Student: The target is a flavodoxin from Bacteroidota: MKKTGLFYSFNTHKTAQVAQKIKELWEGDIDEINVEKASDDQLMAYDNYIMGVPTWFDGELPNYWDELVPALEDMNFKGKTFAIFGNGDQKGYPENFGDGVGIMAEIVEKQGGKVIGYTEADDYEFESSRALRDGKFVGLLLDFENQARKNNSRIKNWVKQIANQMVS

The starting binder is a 77-residue minibinder: VTLAQKYERGLAFFKAESANGSPIVNEIVEAYEELLAAHRAGDDARVRELLARLAVLRKLNKIENRRRFRRRRGEIR

Computed backbone of the complex, before any changes:
């Protein structure tokens, strides 16, 4: 049986709210892992990963993710699948919209992981994003400040999409 | 969001971080305070200088945060 882990900070508001909706919609077993307390063993324990990675201002990873990067860069993620989501403010930070999602995607791919859950970028208004590849986002970007009404449908559709793409 | 609002948000964030007594974070707070003053005064040269200084300080802070985390886990001295 393939193991799925949902990794996010339990001390967040918006990210945790999205993670709880993903867990509610998830039809299989899923483990919730608080990244602020995650061991190296837990980071390697899963076949499928759903990661909540918001963007801190100026396009940075949150400290709790950034602190794990050296460990992640020493891991082998071959055969593992990653779906990444993050909240951002496309009008307030249009030059760094969803950058955390893009940064994390690059890290796990460099270590042999497969990133899934690409979403359309055409219903957003921003200047640049590190999550953007060939007109699509490499994950799910959610905007509570400017598009909050769209979040529930975006999450529901994305959960369906990634469940079909994950290693079974 | 205006430039002043972005600088104010940065200042508020690092002021909350400064409770840990980090010298780098204290320098970042001071640089943001000067940045807001320079921006309000229209001193574009000083704004550019302070943004460059902040870029360096924030990189150093990221390195230091990673080292503190590794020390807490017993991975380095």
């Amino acid at each position: 049986m393939k193991k799925t882990g949902l990794f996010y900070s339990f001390n967040t508001h918006k990210t945790a709210q999205v993670a709880q909706k993903i867990k509610e919609l998830w039809e299989g077993d899923i483990d919730e892992i608080n990244v602020e307390k995650a061991s190296d063993d837990q980071l390697m324990a899963y076949d499928n990963y759903i990661m909540g990675v918001p963007t801190w201002f100026d396009g940075e990873l949150p400290n709790y993710w950034d602190e794990l990067v050296p460990a992640l860069e020493d891991m082998n993620f071959k055969g593992k699948t990653f779906a990444i989501f993050g909240n951002g403010d496309q009008k307030g930070y249009p030059e760094n919209f969803g950058d955390g999602v893009g940064i994390m995607a690059e890290i796990v791919e460099k270590q042999g992981g497969k990133v899934i859950g690409y979403t359309e970028a055409d219903d957003y208004e921003f200047e640049s994003s590190r999550a953007l590849r060939d007109g699509k986002f490499v994950g799910l970007l959610l905007d509570f400040e400017n598009q909050a009404r769209k979040n529930n449908s975006r999450i529901k559709n994305w959960v369906k999409q990634i469940a079909n793409q994950m290693v079974s | 969001v205006t430039l002043a609002q972005k600088y104010e948000r940065g200042l508020a964030f690092f002021k909350a971080e400064s409770a840990n007594g980090s010298p780098i974070v204290n320098e970042i707070v001071e640089a943001y305070e000067e940045l807001l003053a320079a921006h309000r005064a229209g001193d574009d040269a000083r704004v550019r200088e302070l943004l460059a200084r902040l870029a360096v300080l924030r990189k150093l802070n990221k390195i230091e945060n990673r080292r503190r985390f590794r020390r807490r886990r017993g991975e380095i001295r």

Where do they meet?

Tutor: At an acidic patch with some exposed hydrophobic side chains. The target's loops supply Trp56, Phe57, Asp58, Glu60, Gly92, Tyr93 and Glu95, and its helices add Asp40, Asn63, Asp66, Glu67, Leu68 and Pro70. The binder faces them with its first and third helices. All the structures here are computed, and each effect on binding is a prediction from the modelled interface, not a measurement.

Student: Each design builds on the best so far, the baseline. Evaluate N65H for its effect on affinity. The binder's Asn65, in helix 3, only grazes the target's Asn63 and Glu67.

Tutor: Predicted affinity rises sharply, and this becomes the baseline. His65 hydrogen-bonds to both residues and packs against Asn63, while the binder's Lys62 gains bonds to the target's Glu60 and Asn63. The larger ring probably spans a gap that asparagine leaves open.

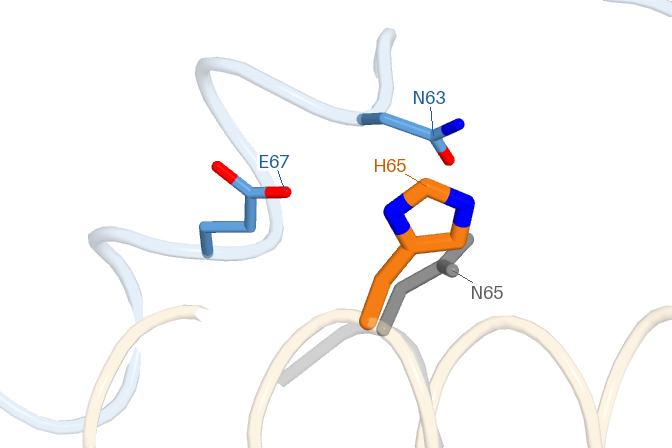
N65H beside Asn63 and Glu67, with the old side chain gray, the new one orange and target residues blue. Here and below, any dashes link polar atoms that lie close in one sampled model; the text goes by what most predictions agree on, which may be fewer bonds.

Student: Is R73E bad news for binding? The binder's Arg73, late in helix 3, forms a salt bridge with the target's Asp40.

Tutor: Yes, very bad news in the prediction. The binder can no longer be placed with confidence, so new contacts are uncertain. Presumably an attraction to Asp40 turns into repulsion.

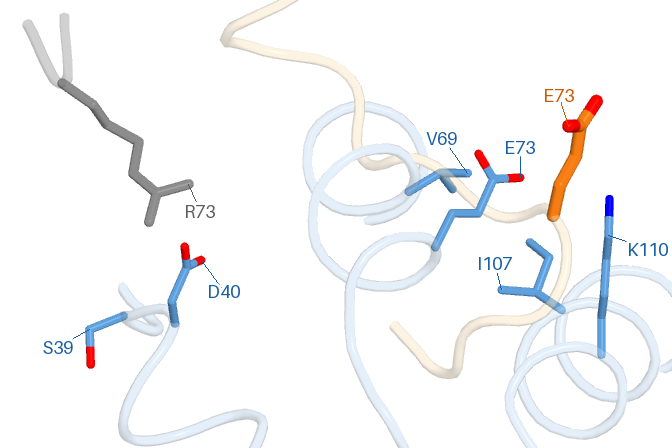
R73E laid onto the earlier design's pose, near the target's Asp40, Val69 and Lys110.

Student: Say we make R72I, next door, where the binder's arginine pairs with the target's Glu67. Gain, loss or no real change?

Tutor: A predicted loss. Ile72 keeps no lasting contact with the target, probably because it has neither the reach nor the charge to engage Glu67.

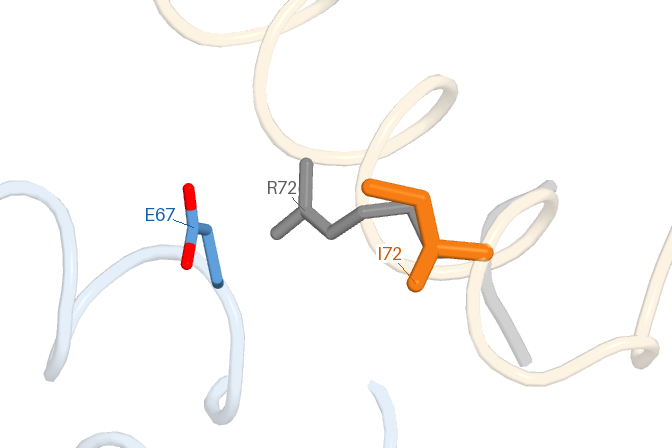
R72I and the target's Glu67.

Student: What does R58K do to affinity? In the baseline, the binder's Arg58, in helix 3, makes a salt bridge to the target's Glu60.

Tutor: Predicted affinity drops steeply. Lys58 pairs with the target's Asp58 instead. The charge is unchanged, so the site may need arginine's longer reach and broad guanidinium group.

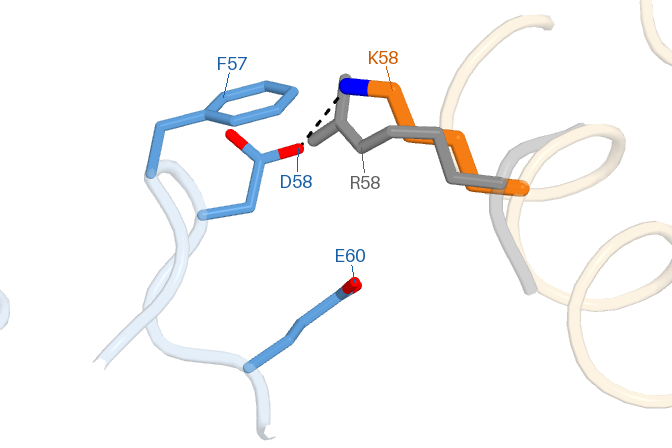
R58K with the target's Phe57, Asp58 and Glu60.

Student: Would R58V, replacing that same partner of Glu60, hurt binding?

Tutor: Yes, badly, according to the model. Val58 holds no consistent contact, and the binder's Arg9 takes over from its Lys6 against the target's Tyr93. Both replacements give up the Glu60 bridge, which suggests that it matters.

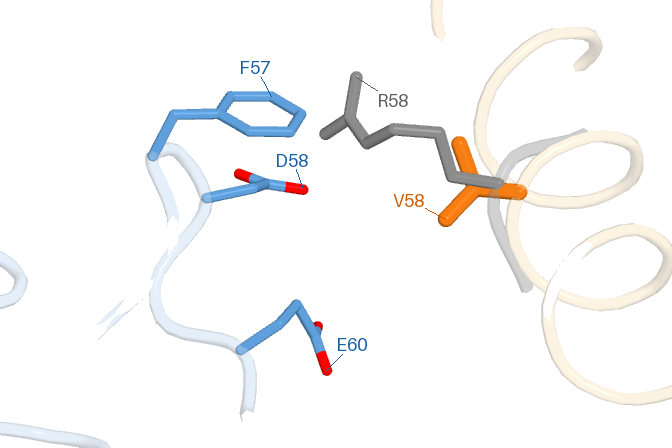
R58V with the target's Phe57, Asp58 and Glu60.

Student: Suppose we put in K6R. The binder's Lys6, in helix 1, hydrogen-bonds to the backbone of the target's Gly92 and lies against Tyr93. Gain, loss or neither?

Tutor: A predicted gain, so the baseline now carries N65H+K6R. Arg6 keeps both contacts and adds salt bridges to the target's Asp58 and Glu95. The binder's Val1 picks up the target's Asp89 and Tyr93, though His65 loses its bond to Glu67. Guanidinium has more hydrogen-bond donors than lysine's amine, which likely lets it serve several partners at once.

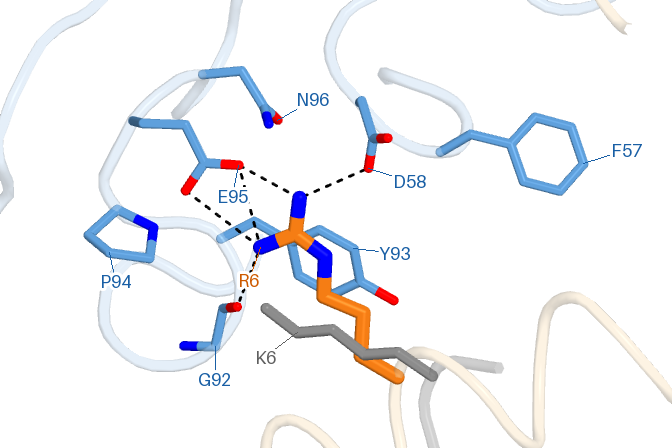
K6R among the target's Asp58, Gly92, Tyr93 and Glu95.

Student: Assess F69V. The binder's Phe69, in helix 3, rests on the target's Glu67 and Leu68.

Tutor: Computed affinity falls a long way. Val69 touches only Glu67, and nearby contacts rearrange, with the binder's Lys62 and His65 losing contacts to the target's Asn63. A short, branched side chain may cover this surface poorly, and valine is also less comfortable in a helix.

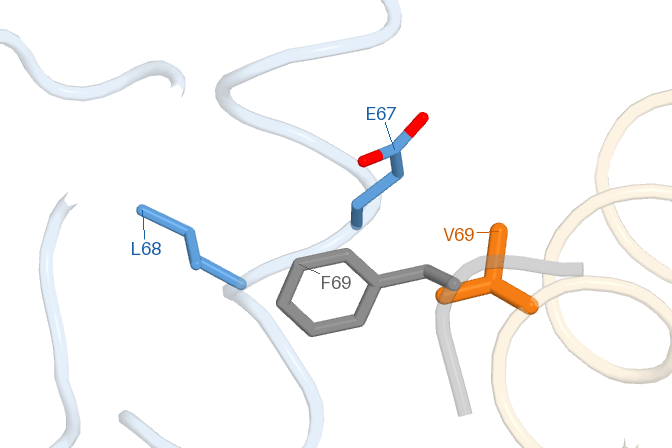
F69V over the target's Glu67 and Leu68.

Student: Is F14L a setback? The binder's Phe14, in helix 1, packs against the target's Phe57.

Tutor: Yes, a large predicted one. Leu14 touches both Trp56 and Phe57, but the pose shifts. The binder's Phe13 loses Trp56, and Val1 trades Asp89 and Tyr93 for other target residues. The flat ring seems to set how the helix sits, in a way that leucine's greasiness alone cannot.

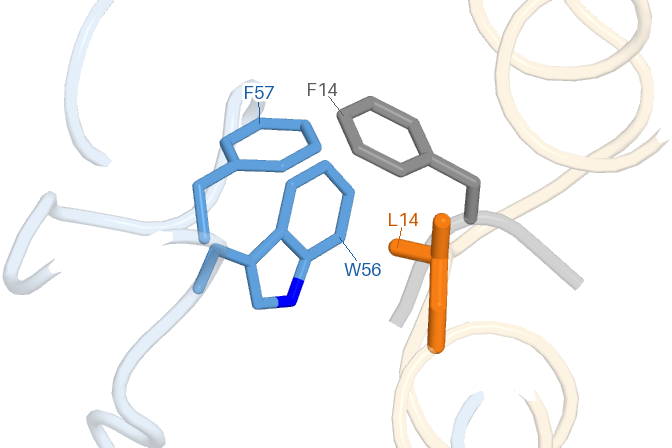
F14L by the target's Trp56 and Phe57, with the old binder laid onto the new pose.

Student: Say we introduce Y32R. The binder's Tyr32, in helix 2, just brushes the target's Phe57. Better, worse or level?

Tutor: Predicted binding is much worse. Arg32 also just brushes Phe57. The binder's Lys62 lets go of the target's Glu60, while His65 regains Glu67. The direct contacts don't explain the drop; perhaps tyrosine supports the binder's own packing.

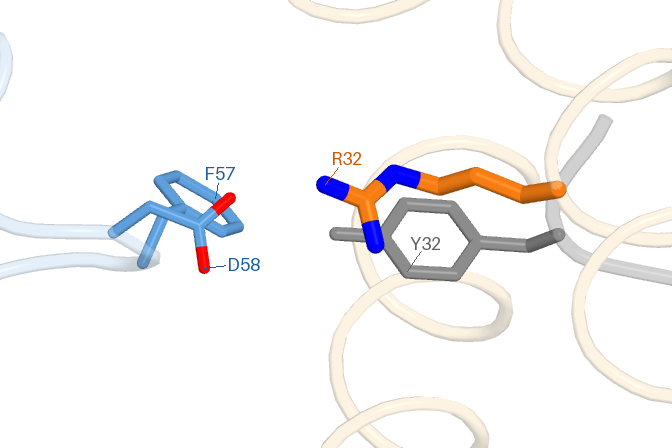
Y32R near the target's Phe57 and Asp58.

Student: How does affinity respond to R72Y, at the binder arginine that bridges to Glu67?

Tutor: It decreases greatly in the prediction. Tyr72, like isoleucine, finds no stable partner on the target. Bulk and a hydroxyl apparently cannot stand in for the positive charge.

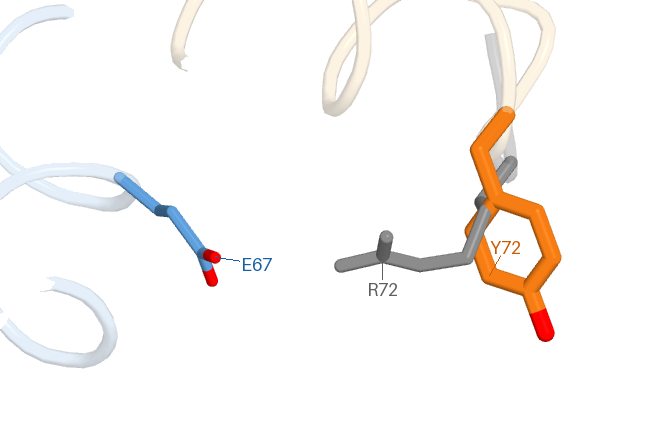
R72Y and the target's Glu67.

Student: Is H65N bad news? The binder's His65 currently packs on the target's Asn63 and hydrogen-bonds to it.

Tutor: Yes, binding is predicted to weaken. The restored Asn65 again hardly reaches Asn63 or Glu67, and the binder's Lys62 loses its hydrogen bonds to the target's Leu61 and Asn63. So histidine is still favored with Arg6 present, perhaps partly because it steadies its neighbor.

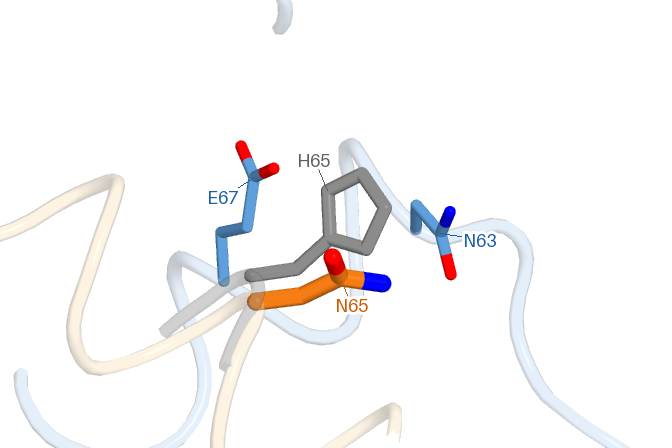
H65N beside the target's Asn63 and Glu67.

Student: Take R6I. The binder's Arg6 engages the target's Asp58, Glu95, Gly92 and Tyr93. Gain, loss or no real change?

Tutor: A heavy predicted loss. Ile6 packs against Gly92 and Tyr93, but the salt bridges and backbone hydrogen bond vanish, as does Val1's hold on Asp89 and Tyr93. Packing alone seems a poor exchange in so polar a spot.

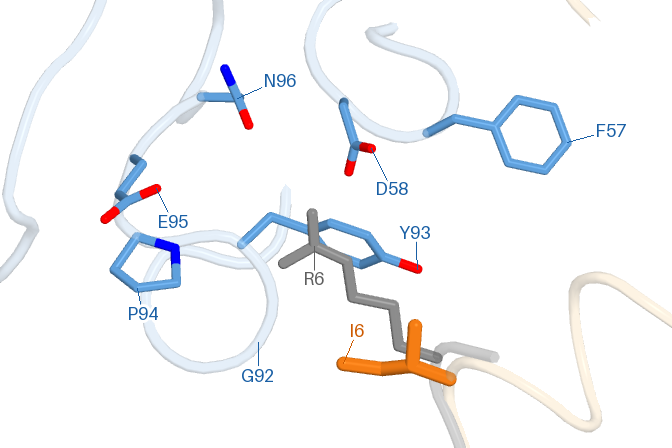
R6I among the target's Asp58, Gly92, Tyr93 and Glu95.

Student: Evaluate R66W. The binder's Arg66, in helix 3, binds both the side chain and backbone of the target's Asp66 and leans on Pro70.

Tutor: Expected affinity is far lower. Trp66 lies against the target's Glu67 and Pro70 but drops both bonds to Asp66. The broad ring probably cannot repay the lost charge pairing.

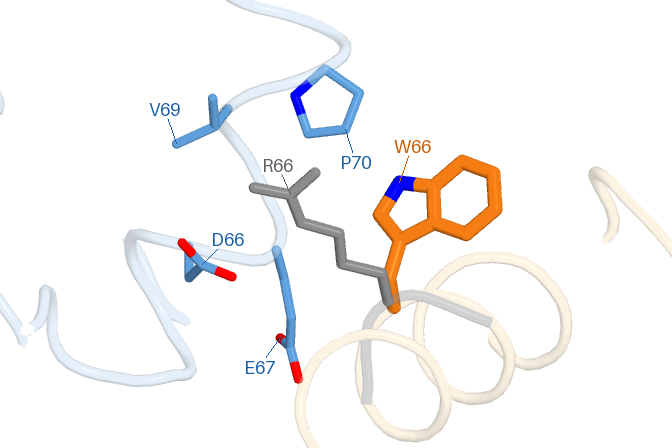
R66W with the target's Asp66, Glu67, Val69 and Pro70.

Student: Does Y32K harm binding? That is the binder's tyrosine at the fringe of Phe57 again.

Tutor: Yes, severely, as modelled. Lys32 makes no persistent target contact. His65 regains Glu67, but Lys62 loses its hydrogen bonds to Leu61 and Asn63. Both positive replacements disturb the binder's Lys62, which hints at an indirect role for tyrosine, though the mechanism is unclear.

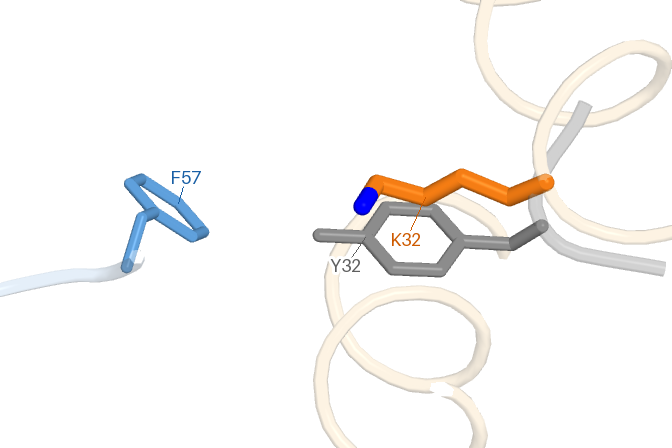
Y32K and the target's Phe57.

Student: Say we make F69K, replacing the binder's ring that rests on Glu67 and Leu68. Up, down or unchanged?

Tutor: No real change is predicted, and the baseline keeps Phe69. Lys69 packs on Glu67 alone, His65 regains Glu67, and the binder's Glu75 is no longer close to the like-charged Asp40 of the target. Valine also loses Leu68 yet fares far worse, so that contact cannot be the whole story. Lysine's length, helix preference or charge may compensate.

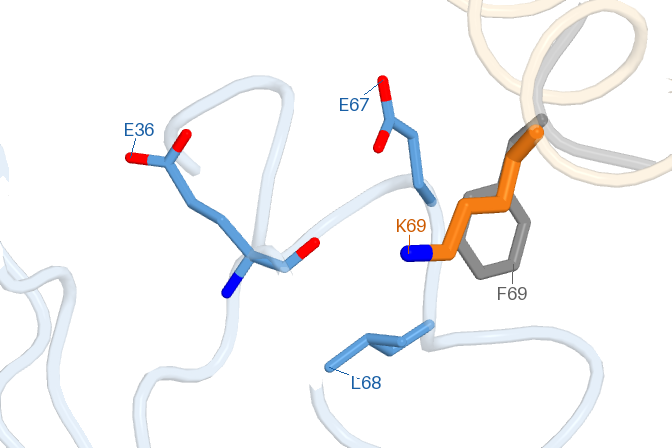
F69K with the target's Glu36, Glu67 and Leu68.

Student: What is the effect of R9P on affinity? The binder's Arg9, in helix 1, only skims the target's Tyr93 and Glu145.

Tutor: A large predicted decrease. Pro9 has no regular contact with the target. The binder's Arg6 loses its bond to Gly92 and gains a backbone bond to Tyr93, and Val1 leaves Asp89 and Tyr93. Proline lacks the backbone NH that a helix needs, so it likely distorts the segment presenting those residues.

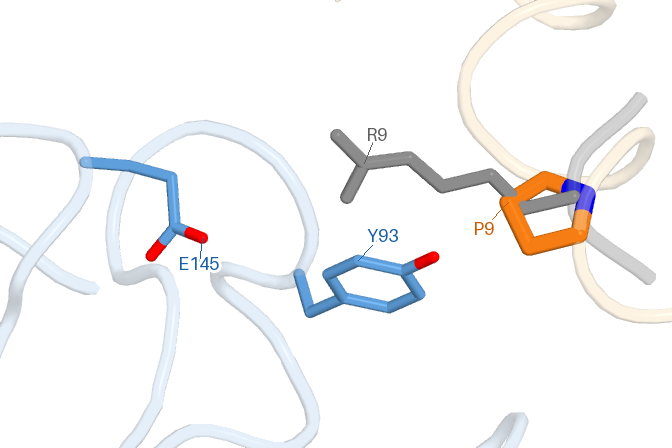
R9P near the target's Tyr93 and Glu145.

Student: Is R6G bad for binding? It removes the binder side chain that links Asp58, Glu95, Gly92 and Tyr93.

Tutor: Yes, a predicted decline, though milder than with isoleucine. Gly6 scarcely reaches Tyr93, and losing the polar network is the likely cost. Only isoleucine also dislodges Val1, so an ill-fitting side chain may be more disruptive here than none.

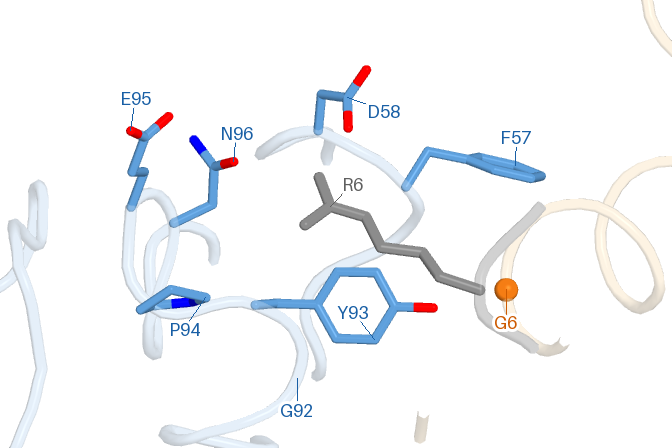
R6G among the target's Asp58, Gly92, Tyr93 and Glu95.

Student: Consider K62Q. The binder's Lys62, in helix 3, forms a salt bridge with the target's Glu60, packs on Glu60 and Asp66, and hydrogen-bonds to Asn63 and the Leu61 backbone. Gain, loss or no real change?

Tutor: No real change in predicted binding, and Lys62 stays. Gln62 keeps only the bond to Leu61. The other contacts appear dispensable, perhaps because the binder's Arg58 also pairs with Glu60. That cautions against blaming earlier losses on Lys62 alone.

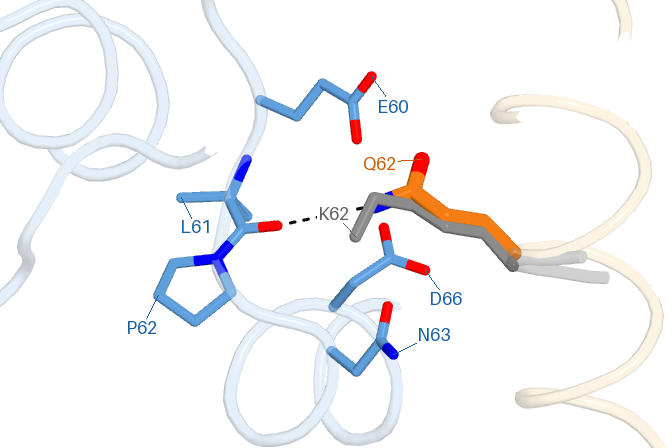
K62Q with the target's Glu60, Leu61, Asn63 and Asp66.

Student: Which design comes out best overall?

Tutor: The one with N65H+K6R, which has a confidently modelled interface and is predicted to bind far better than the start: VTLAQRYERGLAFFKAESANGSPIVNEIVEAYEELLAAHRAGDDARVRELLARLAVLRKLNKIEHRRRFRRRRGEIR

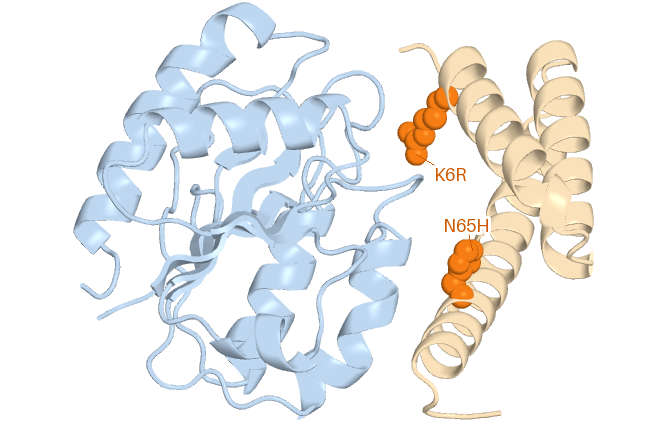
The final complex, with the target pale blue, the binder pale orange and the side chains that differ from the start as orange spheres.

Student: So what does this target want from a binder?

Tutor: The predictions favor arginines placed against its acids: binder position 6 for Asp58 and Glu95, 58 for Glu60 and Asp58, 66 for Asp66, 72 for Glu67 and 73 for Asp40. At 6 and 58, even lysine does less well. They also favor histidine at 65, against the target's Asn63, and phenylalanine at 14, against Phe57. The binder's Phe13 packs on Trp56 and Phe57 too, but is untested. There is some freedom at 62, which accepts glutamine, and at 69, which accepts lysine but not valine.

They argue against reversing the charge opposite Asp40, trading those arginines for hydrophobic side chains, putting proline in helix 1, and replacing the binder's Tyr32 with a positive residue, however little it touches the target.